# Antibody Fv designs against a DUF2283 domain-containing protein

Target, a DUF2283 domain-containing protein from a Dehalococcoidia bacterium: MKLEYDRKADAIYIYLSDAPYSYGRDLDKERRIDYAEDDTPIGVELLCVSEGLITDGLPNRAEIEQALSDRGIKIFA

Starting Fv: VH: EVQLVESGGGLVQPGGSLRLSCAASGFTISTNEMHWVRQAPGKGLEWVAYIYARVSYTSYADSVKGRFTISADTSKNTAYLQMNSLRAEDTAVYYCARQKLSELHPGGDPSTTGMDYWGQGTLVTVSS VL: DIQMTQSPSSLSASVGDRVTITCRASQSISNALAWYQQKPGKAPKLLIYSASSLQSGVPSRFSGSRSGTDFTLTISSLQPEDFATYYCQQDYSYTDTFGQGTKVEIK

In silico complex, binder last:
């Protein structure tokens, strides 16, 4: 699972699929899910990373939580 | 084949405005950092601003903050630098440059990247 | 702001010389340092990123190293095409900063 990080923007992007981008949907101010045309989740945008992340409602949640934990990123329970 | 082409430079009076464009091809600007870096005649490099359009993040050097605005039009794959209240000390060749995001690896610090592609620059002259 | 102090401001060297250029950061910047080469009338060219990683297509005579807040660019055997101005750049803070440059001239 590939994660890109911009430390200055305090933002992580998580790649879920190579399918082409079609549209995105905000879960809230800090969390967005990107989708392919067939509604397959292709990526997740997470902001305010240094304050801790909320994973509720994310696609592939268990896999995402493991990837974040492996990289030392704080997750709220 | 990554390419960056700047345009919009020219002669402008002090207090005037100018908009620079950086047309990108071979990559998507919204998923990269896009930077403006300037160089006054006979001087060194000075970072001006960057945008990470995916998350709507911008940052500016103190010398231009409040006068310059960086933006991106993802449908045209083009970054812009709107320069207002121009001063003689803004005279420079303006370069746009791409920087890829750092990948975050397990157990470690993120790797950093540099500005790996640059345009040829566009000259801005602020003079009466 | 993080200041990058580059030294020397200029140097003269002969083909085949080992050349070292130093940048000191005013505070810790981890590995967030890049080195660029610039020839007159041209855009800068990335040589080294992440303090010590060689950019693709850059000759192996270029290397970078870090000791705390001191960063070094080394050219192991100077070639005629290496006469240029070299800049370091940090991107650790939300404002990037370049060193003032080092001009490498033929002796």
């Amino acid at each position: 699972m590939k994660l890109e990080y911009d430390r200055k923007a305090d933002a992580i992007y998580i790649y879920l699929s190579d399918a082409p981008y079609s549209y995105g949907r905000d879960l809230d101010k800090e969390r967005r899910i990107d989708y392919a045309e067939d509604d397959t989740p292709i990526g997740v945008e997470l902001l305010c990373v240094s304050e801790g992340l909320i994973t509720d409602g994310l696609p592939n949640r268990a896999e995402i939580e493991q990837a974040l934990s492996d990289r030392g990123i704080k997750i709220f329970a | 084949e990554v390419q960056l082409v700047e345009s919009g430079g020219g002669l402008v009076q002090p207090g005037g405005s100018l908009r620079l464009s950086c047309a990108a091809s071979g990559f998507t600007i919204s998923t990269n950092e896009m930077h403006w870096v300037r160089q006054a005649p006979g001087k060194g490099l000075e970072w001006v601003a960057y945008i990470y359009a995916r998350v709507s993040y911008t940052s500016y050097a103190d010398s231009v903050k409040g006068r310059f605005t960086i933006s991106a039009d993802t449908s045209k794959n083009t970054a812009y630098l709107q320069m207002n209240s121009l001063r003689a000390e803004d005279t420079a060749v303006y370069y746009c440059a791409r920087q890829k995001l750092s990948e975050l690896h397990p157990g470690g610090d993120p790797s950093t990247t540099g500005m790996d592609y640059w345009g040829q620059g566009t000259l801005v002259t602020v003079s009466s | 702001d993080i200041q990058m102090t580059q030294s020397p401001s200029s140097l003269s060297a002969s083909v085949g010389d080992r050349v070292t250029i130093t940048c000191r950061a005013s505070q810790s910047i981890s590995n967030a340092l890049a080195w660029y080469q610039q020839k007159p009338g041209k855009a800068p060219k990335l040589l080294i990123y992440s303090a010590s990683s060689l950019q693709s297509g850059v000759p192996s005579r270029f290397s970078g190293s870090r000791s705390g807040t001191d960063f070094t660019l080394t050219i192991s055997s100077l070639q005629p095409e290496d006469f240029a101005t070299y800049y370091c750049q940090q991107d650790y803070s939300y404002t990037d900063t370049f060193g003032q440059g080092t001009k490498v001239e033929i002796k």

The site centers on the target's N-terminal strand, K2 to D6, and the helical turn R7 to A9. Around them lie strand residues A11, Y13, Y15, E45 and L47, and a patch formed by D70, R71 and I73 at the end of a helix. CDR-H3 pairs with the N-terminal strand through its backbone and reaches that patch, CDR-H2 covers the face of the strands, and CDR-L3 meets R7 and K8.

Binder residues carry a VH or VL label, and unlabeled residues belong to the target. Numbering is sequential along each chain rather than by an antibody scheme. Each design is built on, and compared with, the best so far, called the parent. All structures here are modeled, so every effect on binding is a prediction, not a measurement.

## The heavy chain around E4, D6 and K8

VH Y50E on the binder: predicted binding is down against the parent. In CDR-H2, the tyrosine hydrogen-bonds to D6 and rests against K8. Glutamate trades those contacts for a salt bridge with K8, while VH P106 picks up a contact with D70. The salt bridge apparently cannot make up for losing the ring and replacing a hydrogen-bond donor with an acid near D6.

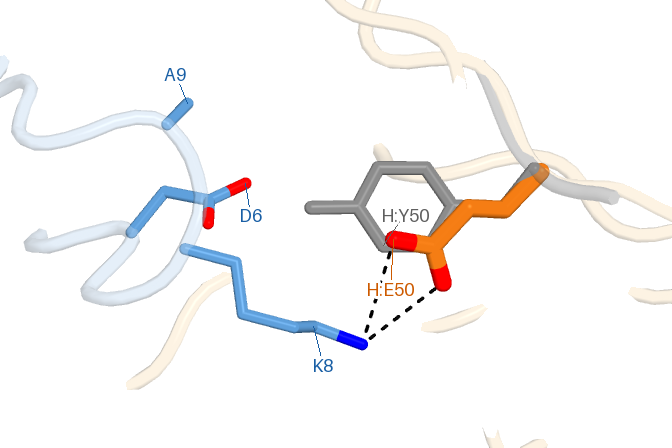
VH Y50E beside D6, K8 and A9, with the old side chain in gray, the new one in orange and target residues in blue. Each close-up shows one of several predicted models, with close polar atoms joined by dashes; only those that persist from model to model count as bonds in the text.

Note on VH E33D/L101N/S102W: the set weakens predicted affinity for the target. VH E33, in CDR-H1, holds a negative charge close to D6, and aspartate preserves that mismatch. In CDR-H3, VH L101 lies against E4 and D6, whereas asparagine reaches only E4. VH W102 keeps the serine's backbone hydrogen bond with Y5. Elsewhere, VH P106 meets D70 and the VL D91 backbone bonds to R7. Thinner packing at VH 101 may contribute, but the three effects cannot be separated.

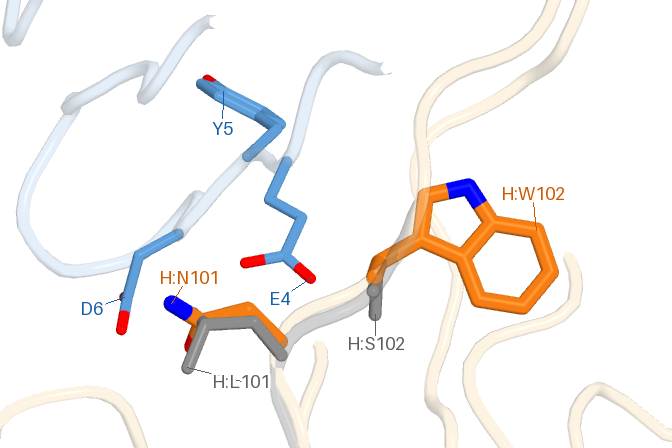
VH L101N/S102W with target E4, Y5 and D6.

My read on VH Y52F: probably a loss in modeled affinity. This CDR-H2 ring sits against D6 with or without its hydroxyl, and VH P106 again gains D70, so the contacts do not explain the drop. A hydroxyl may simply suit the polar surroundings better.

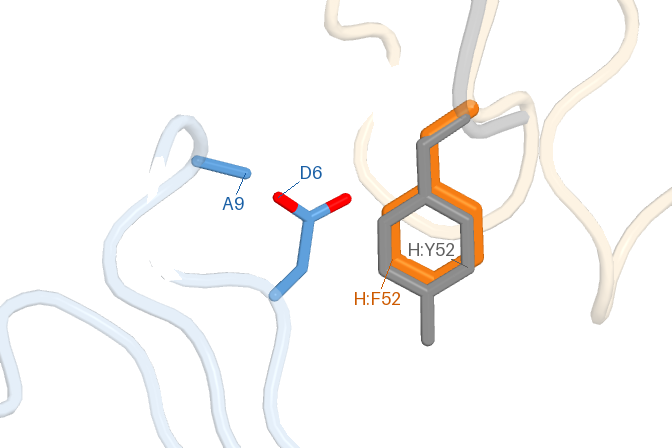
VH Y52F near target D6 and A9.

With VH R54G on the binder, predicted binding falls far below the parent's. The CDR-H2 arginine forms a salt bridge with E4, leans on Y13 and hydrogen-bonds to Y15. With glycine, the Fv cannot be placed reliably on the target. Losing all of those side-chain interactions is the likely cause, perhaps compounded by a more flexible loop.

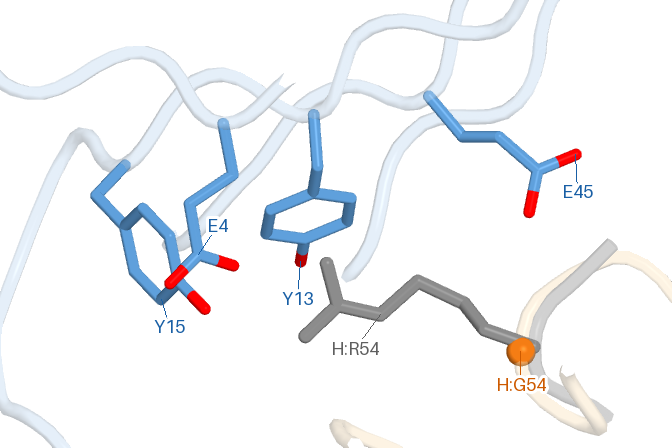
VH R54G laid onto the parent's pose, with target E4, Y13, Y15 and E45.

Note on VH Y50K/L101K/P106K: the three lysines sharply weaken predicted affinity. In the parent, VH Y50 engages D6 and K8, VH L101 covers E4 and D6, and VH P106 in CDR-H3 rests on R71. The variant has no dependable binding mode, so its contacts are unknown. Lysine could in principle pair with the acids, but positive charge near K8 and R71, together with lost packing, may outweigh that.

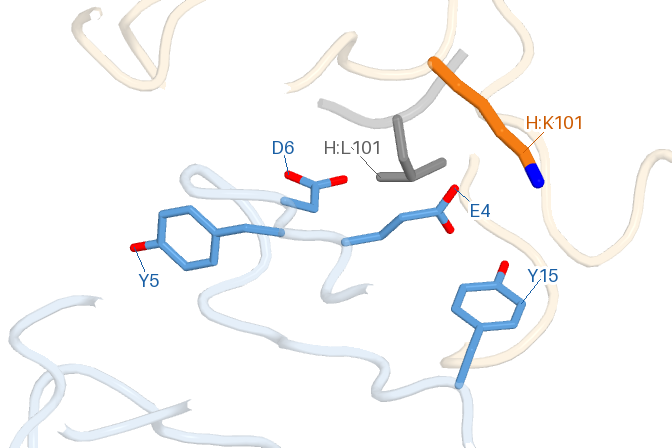
VH L101K superimposed on the parent's pose, with target E4, Y5, D6 and Y15.

## CDR-H3 and the strand face

My read on VH T112S: the prediction points to a loss in affinity. Neither threonine nor serine makes a lasting target contact from this CDR-H3 position. Any effect is presumably indirect, perhaps through the support that a branched side chain gives the loop.

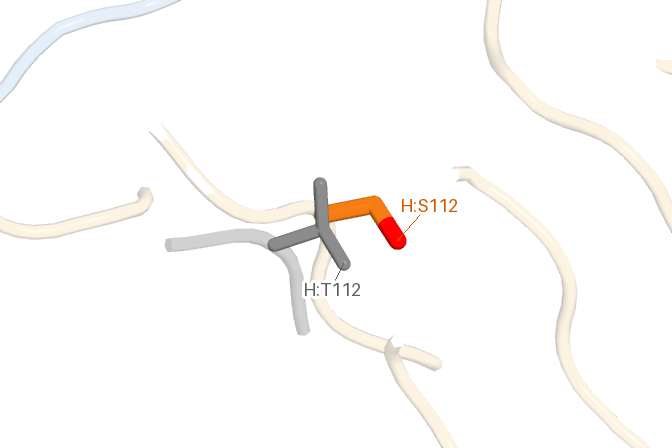
VH T112S, with no target residue close enough to be drawn.

VH P106L on the binder: computed binding is down steeply from the parent. Proline sits against R71, between VH L104 and VH G107, whose backbones hydrogen-bond to the target. Leucine leaves the model without a convincing complex. Since both side chains are nonpolar, I infer that the proline's compact shape or its restraint on the backbone is what counts.

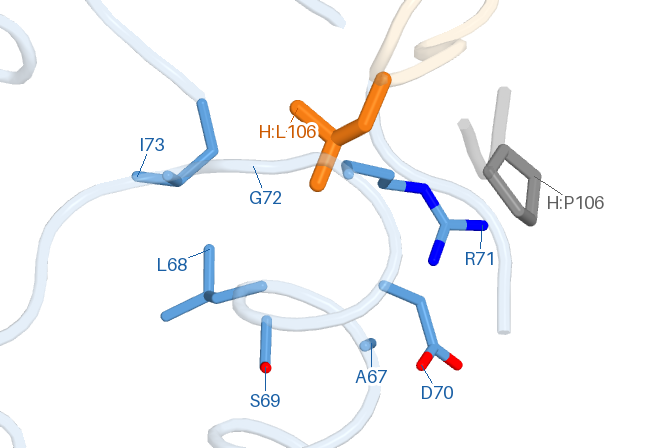
VH P106L laid onto the parent's pose, beside target A67 through I73, including D70 and R71.

Note on VH R54L: it is predicted to weaken affinity for the target. Leucine keeps the packing against Y13 but gives up the E4 salt bridge and the Y15 hydrogen bond, and a new bond from the VL D91 backbone to R7 does not compensate. The loss is smaller than with glycine, which suggests that both the arginine's hydrocarbon stem and its charged tip contribute.

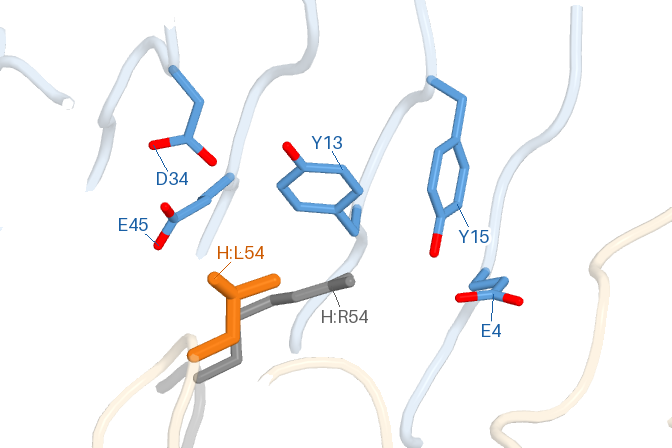
VH R54L among target E4, Y13, Y15, D34 and E45.

## The loops around D6 to A9

My read on VH H105T/S111I with VL Y94E: probably no real difference in predicted affinity. In CDR-H3, VH 105 only grazes R71 as either residue, and VH 111 has no persistent contact before or after. In CDR-L3, VL Y94 lies against K8, while glutamate merely brushes it and forms no salt bridge. These positions seem tolerant, although opposing effects could cancel. The parent stays.

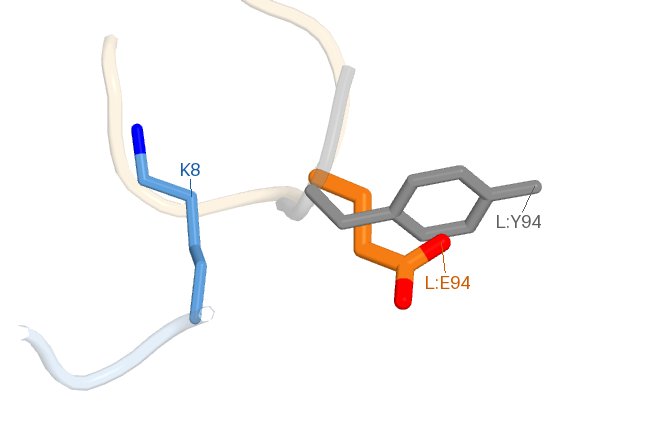
VL Y94E next to target K8.

VH Y57H/E103L with VL S93G on the binder: predicted binding is far lower than the parent's. In the parent, VH Y57 of CDR-H2 hydrogen-bonds to the K8 backbone and covers K8 and A9, VH E103 of CDR-H3 lies along K2, and VL S93 of CDR-L3 skims R7 and K8. The variant's placement is too uncertain to read contacts from. Removing an acid beside K2 is one plausible cost, but no substitution is isolated.

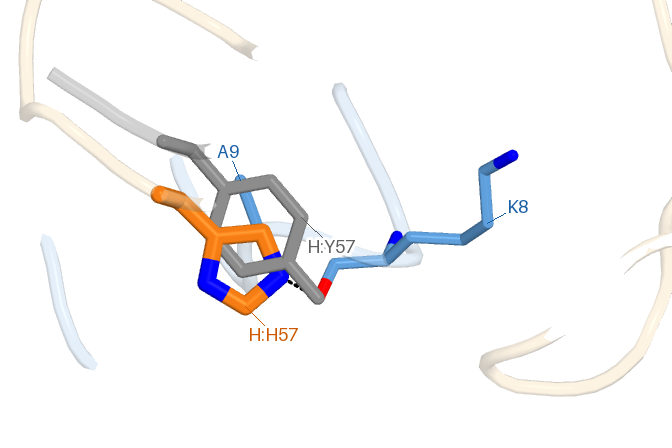
VH Y57H with target K8 and A9.

Note on VH Y50W: it lowers the expected affinity. Tryptophan still rests on K8 but loses the hydrogen bond to D6. Its neighbors adjust, with VH Y57 losing its packing against K8 and VH Y52 gaining A9, and farther off VH P106 gains D70. Glutamate and tryptophan both keep a K8 contact and both fare worse, which points to the tyrosine's bond with D6 as the valuable feature.

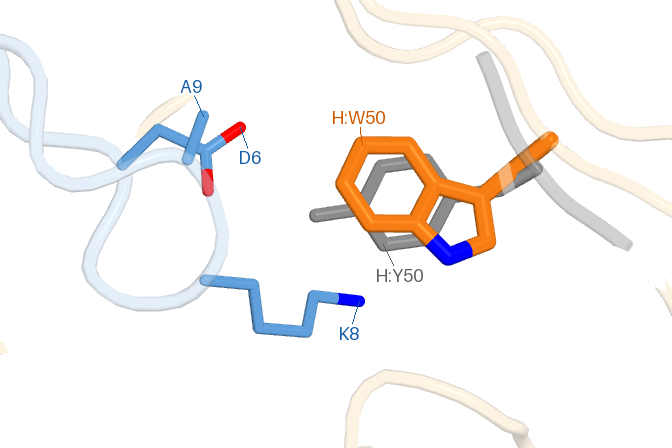
VH Y50W beside target D6, K8 and A9.

My read on VH E33Q: probably a gain in modeled affinity. Glutamate puts a carboxylate close to that of D6. Glutamine has nearly the same size but is neutral, and its amide hydrogen-bonds to D6. A likely repulsion thus becomes an attraction, which the earlier aspartate did not achieve. This design becomes the parent.

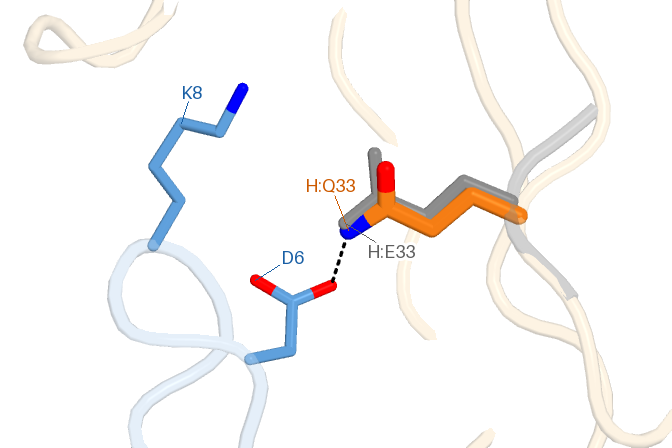
VH E33Q with target D6 and K8.

VH Y57S/L101V with VL Y94Q on the binder: predicted binding is up against the parent. VH S57 keeps the A9 contact but gives up the tyrosine's packing against K8 and its bond to the K8 backbone. VL Q94 now bonds to that backbone while still lying against K8. VH V101 covers E4 and D6 as leucine did, and VH Y50 adds packing against D6. The light chain may be taking over a job from CDR-H2, though the gain belongs to the whole set. All three substitutions carry forward.

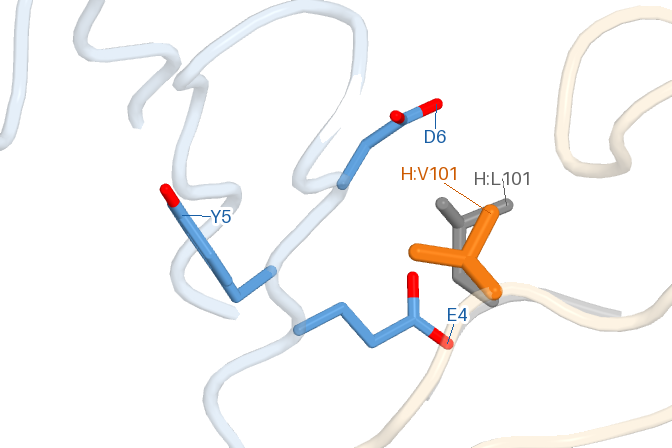
VH L101V over target E4, Y5 and D6.

## The flanks of the site

Note on VH E103L with VL Q94S/D96Y: together they greatly weaken predicted affinity. They replace the acid beside K2, the glutamine bonded to the K8 backbone, and the CDR-L3 aspartate that forms a salt bridge with K8. No trustworthy complex emerges. Stripping acidic partners from both lysines is a reasonable explanation. VH E103L appears in two large losses but never alone, so its role remains uncertain.

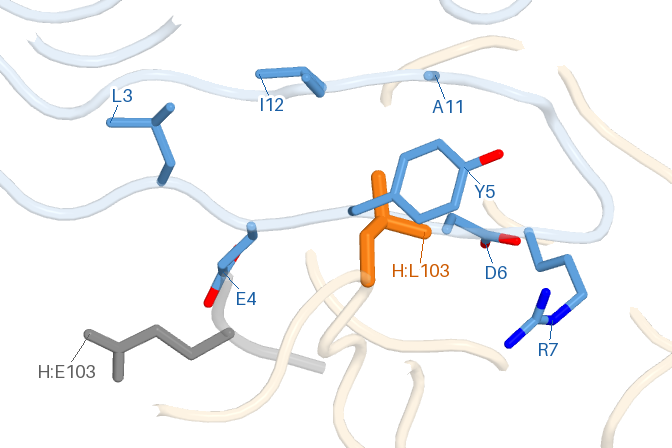
VH E103L laid onto the parent's pose, with target L3 through R7, A11 and I12.

My read on VH S30R/P110V with VL S93G: a probable gain in predicted affinity. Neither VH S30 in CDR-H1 nor VH P110 in CDR-H3 holds a steady contact, whereas VH R30 reaches the target loop residue Y21 and VH V110 settles against Y5. Arginine's long, flat-tipped side chain and valine's methyl groups both suit aromatic rings. VL 93 grazes K8 before and after.

Some contacts go in exchange: VH V101 leaves D6, VH L104 leaves Y5, and VL Q94 loses its bond to the K8 backbone. The new tyrosine contacts plausibly outweigh these losses, but no single substitution can take the credit. This design becomes the parent.

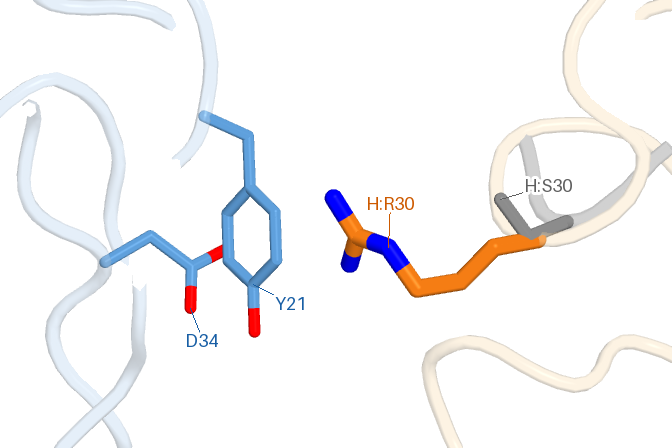
VH S30R with target Y21 and D34.

## What the target wants from a binder

The best design overall carries VH S30R/E33Q/Y57S/L101V/P110V and VL S93G/Y94Q. It is predicted to bind far better than the starting Fv, and its interface is modeled with confidence.

Its sequence: VH: EVQLVESGGGLVQPGGSLRLSCAASGFTIRTNQMHWVRQAPGKGLEWVAYIYARVSSTSYADSVKGRFTISADTSKNTAYLQMNSLRAEDTAVYYCARQKVSELHPGGDVSTTGMDYWGQGTLVTVSS VL: DIQMTQSPSSLSASVGDRVTITCRASQSISNALAWYQQKPGKAPKLLIYSASSLQSGVPSRFSGSRSGTDFTLTISSLQPEDFATYYCQQDYGQTDTFGQGTKVEIK

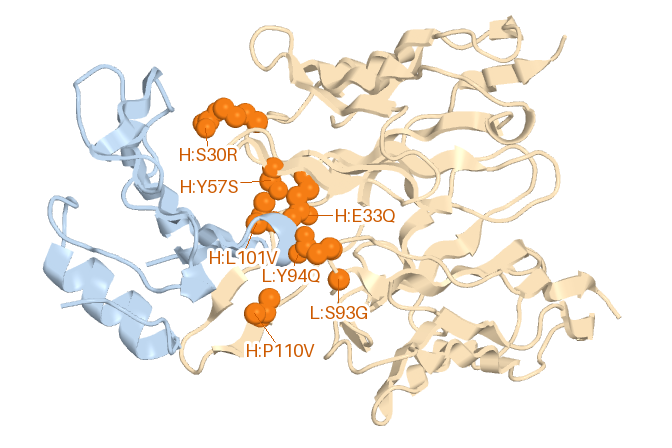
The whole final complex, with the target in pale blue, the binder in pale orange and side chains that differ from the start as orange spheres.

The predictions favor a binder that matches the target's closely spaced charges one at a time. D6 is best served by neutral hydrogen-bond donors, glutamine at VH 33 and tyrosine at VH 50, with tyrosine also preferred over phenylalanine at VH 52. Arginine at VH 54 serves E4, Y13 and Y15 together. Acids at VL 96 and VH 103, facing K8 and K2, look worth keeping, although that evidence comes only from combined substitutions.

The models also favor preserving the shape of CDR-H3, with proline at VH 106, threonine at VH 112, and backbone bonds from VH S102, VH L104 and VH G107 to Y5, L3 and D70, respectively. Nonpolar packing comes from VH V55 against A11, E45 and L47, and from VH L104 against I12, R71 and I73, though neither position is varied here. Smaller residues at VH 57 and VH 101 with glutamine at VL 94 are favored as a group, as is the set that brings VH R30 and VH V110 onto target tyrosines.

The predictions argue against acids next to D6, removing the hydroxyl at VH 50 or VH 52, shortening VH R54, replacing VH P106, and introducing several lysines across this site of mixed charge.